Q: A phenylalanine juts from a helix of the target, a DUF4177 domain-containing protein from Roseovarius. How does an 80-residue minibinder meet it?

The target is: MPLYEYKVLPAPTRGRKAPGVKTPEARFALGVEDLLNDMGRAGWEYLRTDILPSEERQGLTSTHTVYRSVAVFRREVVIPGTTQTTATDTAPDTAPLTPRSPDVIETD

The starting binder is: SEELRDEDWYEPFVNENGKRYLIIVAPDEERKKFFALAFELNENGTVKSVYELASKPPSKNSREIKAELFEEAIEKLRRR

Computed backbone of the complex, before any changes:
């Protein structure tokens, strides 16, 4: 039975400017690409994005709740003495053509 | 809370031709429109290609606009 570790990062909210990237949509896409490529090269699989509450200071004496979008990734943990080659290369494809919700894209 | 999210990231899926996509529906920085992006993914999760599939002006109900954009994006990707 595989074990997983998880990594949670801020979801990109700002586009990245670069030569030849002219629209806000393309700049936003570049920021998302950076995250996905950096994580994928390190072996992390994107799972989902969530919004989480965070209580943060506002000045010296007050606090407020800020909601932050986070991207959640996972990676299989290889433990010495387990079958490691099967989990790395044959991780099942997720084929969610129909399992996602029809309205907001979540499946059953 | 749904009303606090500006952008929706959808679970990756595989289309009829075996291509893997991540769809994001988001507003632009000045909130003059919402747009749908599709990221075609390699097997290791890195990005192969990016497509802007649709955009719509904002309305009173941003959830409805986002849902419409997602539906349009799915249809455009189904057999891509």
């Amino acid at each position: 039975m595989p074990l997983y570790e998880y990594k949670v990062l801020p979801a990109p909210t700002r586009g990245r400017k670069a030569p030849g990237v002219k629209t806000p949509e393309a700049r936003f896409a570049l920021g998302v690409e950076d995250l996905l490529n950096d994580m994928g090269r390190a072996g992390w699989e994107y799972l989902r994005t969530d919004i989480l509450p965070s209580e943060e200071r506002q000045g010296l004496t007050s606090t407020h709740t800020v909601y932050r979008s986070v991207a959640v990734f996972r990676r299989e943990v290889v433990i010495p003495g387990t079958t490691q080659t099967t989990a790395t290369d044959t991780a099942p494809d997720t084929a969610p053509l129909t399992p996602r919700s029809p309205d907001v894209i979540e499946t059953d | 809370s749904e009303e606090l999210r500006d952008e929706d990231w959808y679970e990756p899926f595989v289309n009829e031709n075996g291509k893997r996509y991540l769809i994001i529906v988001a507003p632009d920085e000045e909130r003059k429109k919402f747009f749908a992006l599709a990221f075609e993914l390699n097997e290791n999760g890195t990005v192969k290609s990016v497509y802007e599939l649709a955009s719509k002006p904002p309305s009173k109900n941003s959830r409805e606009i986002k849902a419409e954009l997602f539906e349009e994006a799915i249809e455009k990707l189904r057999r891509r």

A: That residue, target F28, lies against binder strand residues I24, A26, F35 and L37. All structures and binding effects here come from computation, not measurement. Each variant makes replacements in the template, the best binder so far.

Q: With S to G at position 1 and W to V at position 9, is binding tighter or looser?

A: Looser, by prediction. Strand residue W9 touches target P12, V32, Y46 and T49; valine holds none, and the pose shifts. Losing the large ring probably matters more than losing S1's faint contact, though neither is tested alone.

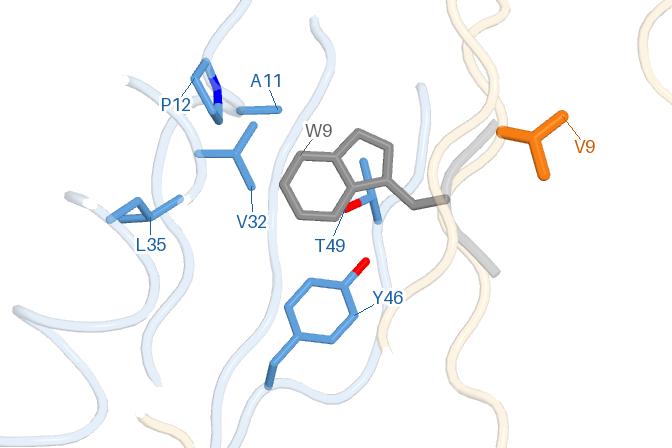
W to V at position 9, old side chain gray and new orange, with target residues including P12, V32, Y46 and T49 in blue. Dashes in these pictures mark polar contacts in a single prediction; the text counts only contacts that most of the models share.

Q: Do R to Y at position 5, D to P at position 8 and V to I at position 50 affect binding?

A: Yes, they strengthen predicted binding, and this becomes the template. Loop position 5 releases target I51, P8 gains target T13 and F28, and strand residue I50 reaches target A29 as well as E33. The pose shifts, with binder Y10 gaining contacts and W9 losing some. No single replacement can take the credit.

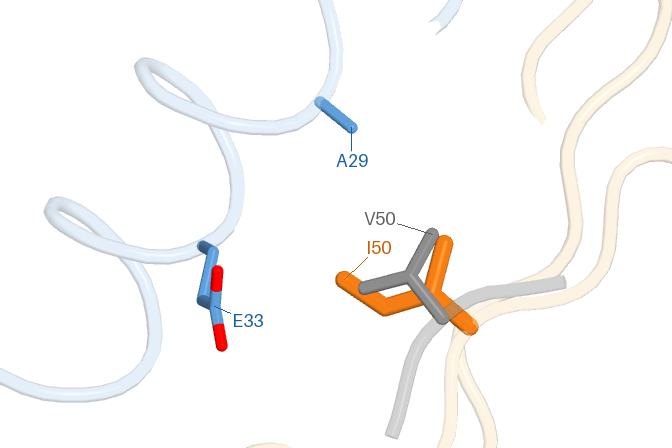
V to I at position 50, beside target A29 and E33.

Q: Is E to N at position 2 favorable?

A: Yes, it is predicted favorable and carried forward. Neither loop residue steadily touches the target, so direct contacts don't explain it. Elsewhere, binder Y10, K33 and L37 gain target V32, P24 and E25, respectively.

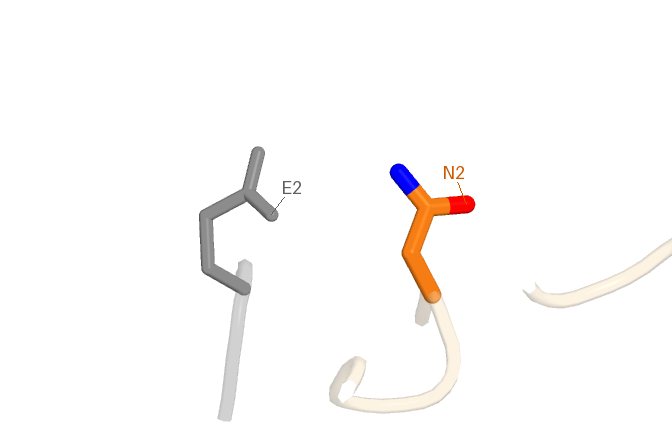
E to N at position 2, old binder overlaid on the new pose, with no target residue nearby.

Q: Which way does binding move with E to S at position 3 and P to A at position 8?

A: Sharply downward in the model. Binder S3 picks up target T13, but position 8 loses both T13 and F28. Proline's rigid ring may hold this loop against the target.

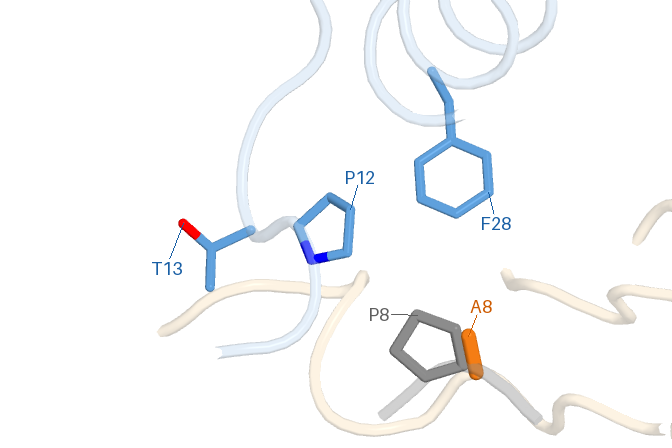
P to A at position 8, near target P12, T13 and F28.

Q: How would you categorize E to R at position 52?

A: Strongly affinity-reducing, as computed. Strand residue E52 rests against target E25 despite their like charges. Arginine forms no salt bridge and only grazes target T23, while contacts elsewhere vanish. Fit may outweigh charge here.

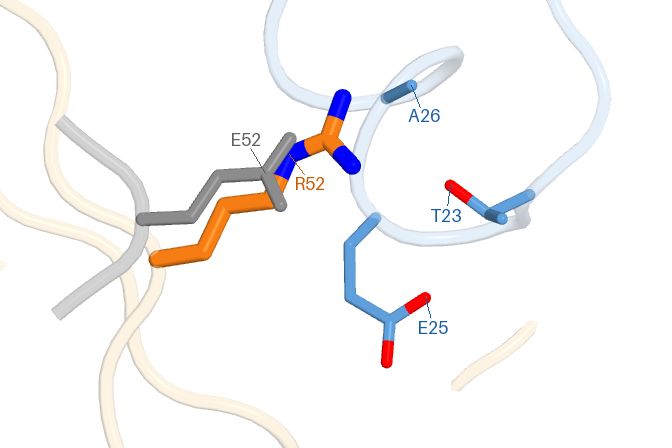
E to R at position 52, near target T23, E25 and A26.

Q: Is a variant with L to M at position 4, E to S at position 7 and Y to F at position 10 tighter or looser?

A: Much looser, by prediction. Position 4 leaves target Y67, and position 7 loses its hydrogen bond to target S69. Without tyrosine's hydroxyl, position 10 no longer bonds to the target's P12 backbone, and it retains only T49.

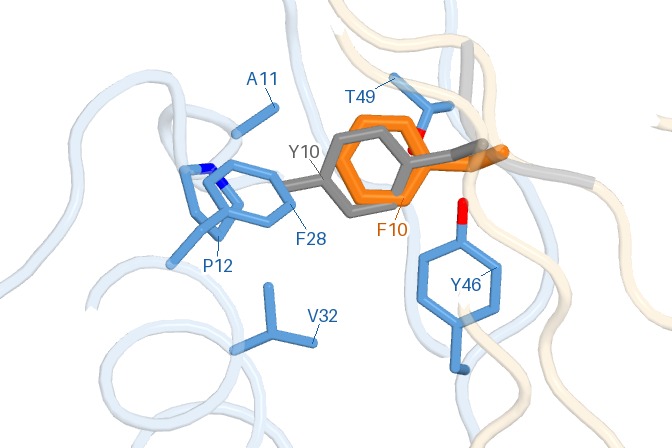
Y to F at position 10, among target A11, P12, F28, V32 and T49.

Q: Do D to N at position 6, F to L at position 39 and E to H at position 52 do anything?

A: Yes, they weaken modelled binding. Binder H52 gains a hydrogen bond to target E25, but the smaller L39 keeps only target V32, giving up A29, E33 and L36. That loss may outweigh the bond. Position 6 makes no steady contact either way.

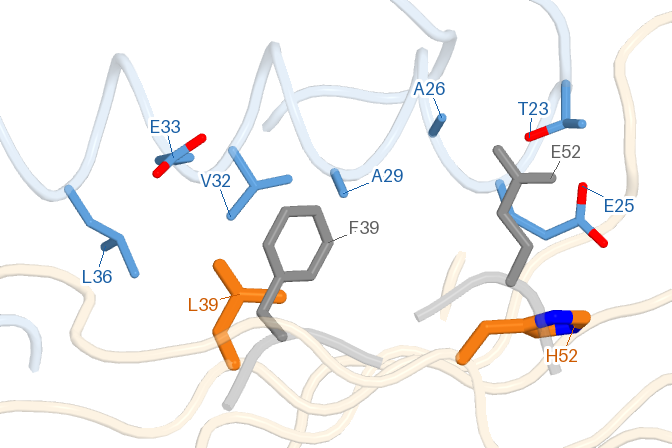
F to L at position 39 and E to H at position 52, with target E25, A29, V32, E33 and L36.

Q: Are L to V at position 4 and D to G at position 28 favorable?

A: No, they are predicted to be highly unfavorable. Both loop residues shrink, losing target Y67 and P24, respectively. The binder shifts, and its Y10 loses the hydrogen bond to target P12.

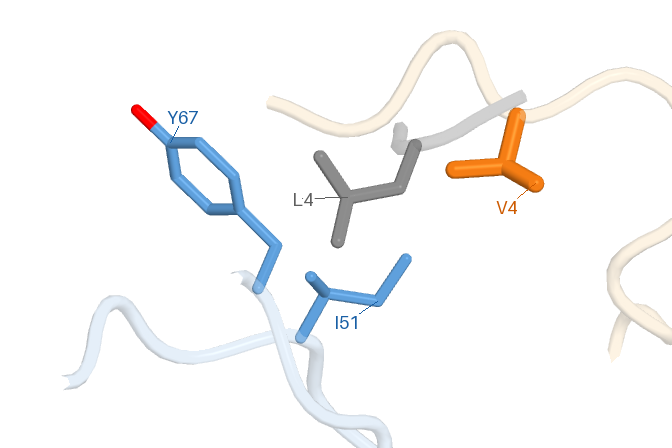
L to V at position 4, near target I51 and Y67.

Q: Where does binding go with V to L at position 47 and E to R at position 52?

A: Steeply downward in the prediction. Loop residue V47 touches target E33, L36 and N37, with a backbone hydrogen bond to N37; leucine keeps only E33. In the shifted pose, R52 meets target I105 instead of E25. Arginine is already harmful alone, so leucine's share is unclear.

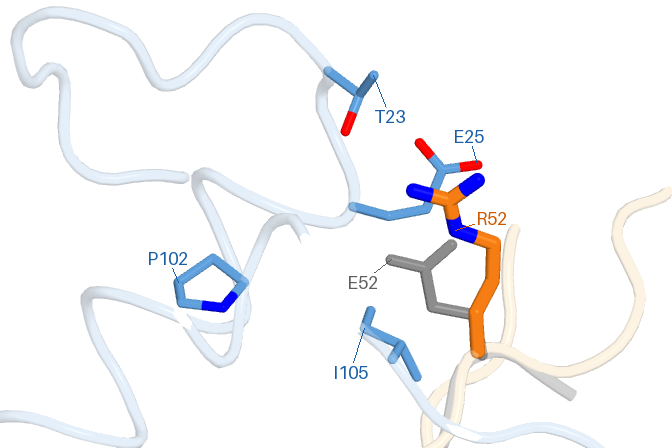
E to R at position 52, old binder overlaid on the new pose, with target T23, E25, P102 and I105.

Q: What category fits D to Y at position 6, P to L at position 8 and G to A at position 45?

A: Strongly affinity-reducing, by computation. No reliable pose emerges, so the new contacts are unknown. Of the original residues, only P8 has firm contacts, making its loss a plausible cause.

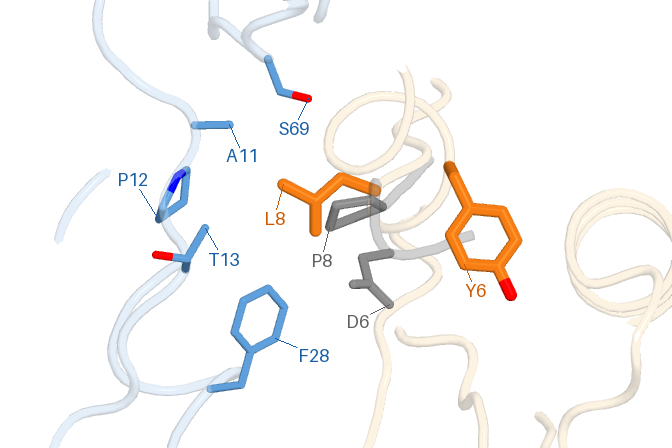
P to L at position 8 and D to Y at position 6, near target T13, F28 and S69.

Q: Do P to L at position 12 and I to V at position 24 give a tighter or looser binder?

A: Tighter, as modelled, and this becomes the template. Strand position 12 still touches target Y46, while V24 keeps target F28 but loses V32. The contacts don't explain the gain, though leucine may suit a strand better than proline does.

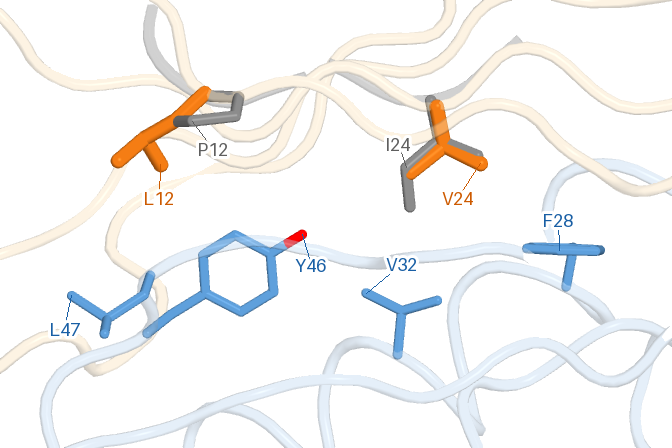
P to L at position 12 and I to V at position 24, with target F28, V32 and Y46.

Q: Do E to N at position 7 and F to Y at position 35 change binding?

A: Yes, they are expected to weaken it. Binder N7 keeps target I51 and the S69 hydrogen bond but loses Y67. Binder Y35 keeps target E25 but loses P24 and F28, perhaps because its hydroxyl fits poorly there.

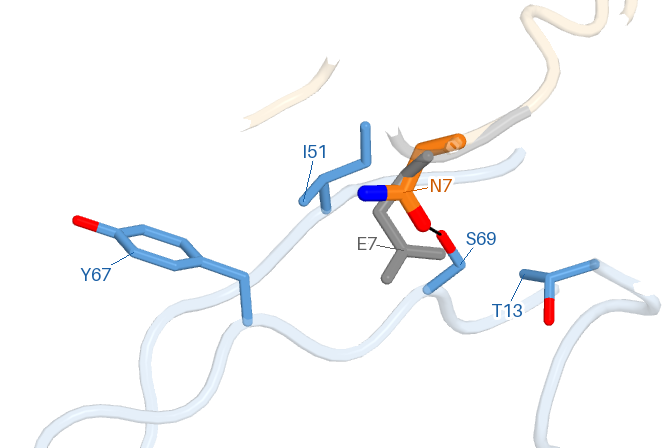
E to N at position 7, beside target I51, Y67 and S69.

Q: Is L to K at position 22 a favorable replacement?

A: No, the prediction is very unfavorable. Strand residue L22 nestles against target L36 and Y46; with lysine, the binder cannot be placed reliably. Burying a charge in that hydrophobic patch is probably costly.

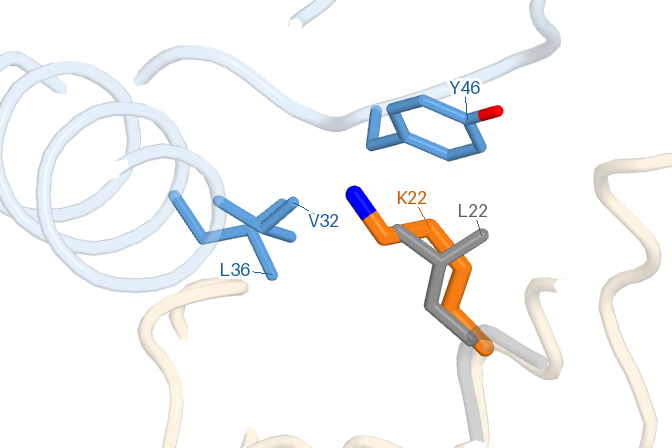
L to K at position 22, overlaid on the template's pose, with target V32, L36 and Y46.

Q: Which way do P to S at position 8, L to F at position 22 and A to L at position 26 move binding?

A: Far downward, as computed, leaving the pose uncertain. Binder P8 and A26 both touch target F28 in the template. A floppier loop or crowding by the larger strand residues could be responsible.

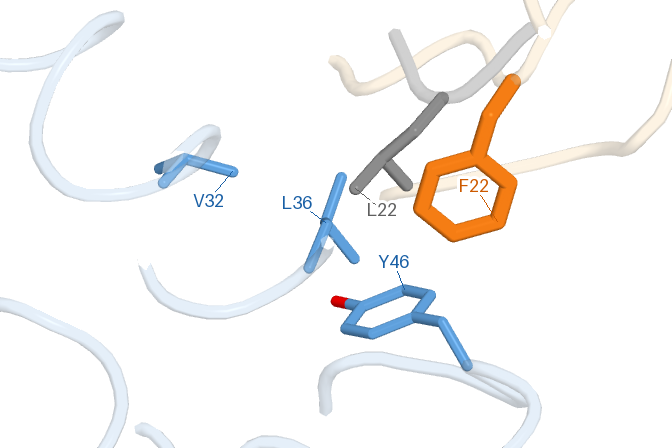
L to F at position 22, near target V32, L36 and Y46.

Q: How would you classify L to V at position 12 with D to F at position 28?

A: Affinity-reducing, by prediction. Valine keeps target Y46, and the new phenylalanine adds target E25 and F28 to P24. But the pose shifts, and binder P8 and Y10 lose contacts, which may outweigh the gain.

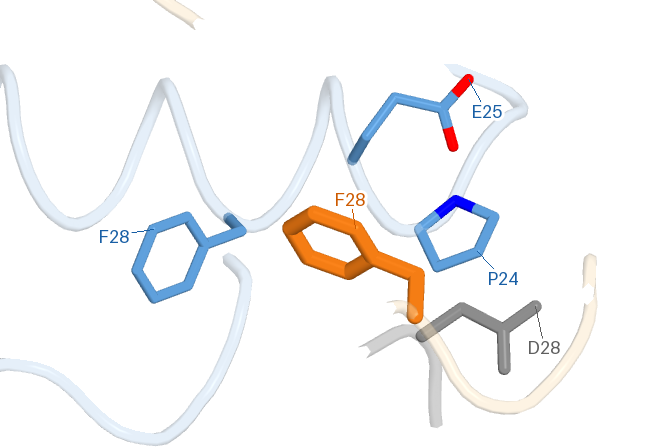
D to F at position 28, beside target P24, E25 and F28.

Q: With Y to W at position 10, F to L at position 35 and N to Y at position 44, is binding tighter or looser?

A: Far looser in the model, with no dependable pose. In the template, Y10 bonds to target P12 and F35 covers target P24, E25 and F28, whereas N44 only brushes the surface. Replacing the aromatics is the likelier cause.

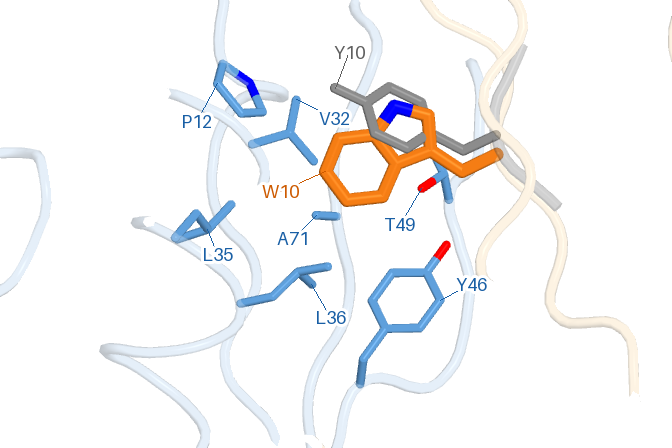
Y to W at position 10, among target P12, V32, Y46 and T49.

Q: Which design comes out best?

A: It combines R to Y at position 5, D to P at position 8, V to I at position 50, E to N at position 2, P to L at position 12 and I to V at position 24. It is predicted to bind far better than the start, with a confidently modelled interface.

Its sequence is: SNELYDEPWYELFVNENGKRYLIVVAPDEERKKFFALAFELNENGTVKSIYELASKPPSKNSREIKAELFEEAIEKLRRR

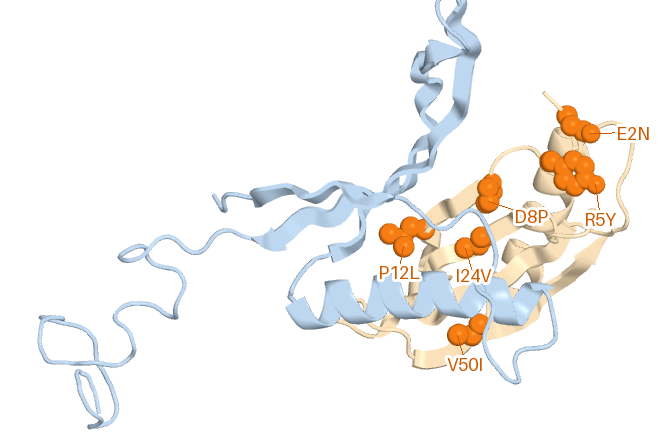
The final complex, target pale blue and binder pale orange, with side chains that differ from the start as orange spheres.

Q: What does this target want from a binder?

A: The predictions favor a hydrophobic sheet against the target's helix: small V24 and A26 with larger F35 and L37 around target F28, then F39, I50 and loop residue V47 farther along. Leucines at binder positions 12 and 22 cover target Y46.

At the edges, they favor binder P8 against target T13 and F28, Y10 and E7 hydrogen-bonding to target P12 and S69, and E52 despite the nearby like charge. They disfavor lysine at 22 and arginine at 52. Less certainly, since these replacements come in groups, they disfavor trimming F39, enlarging L22 or A26, and replacing P8, Y10 or F35.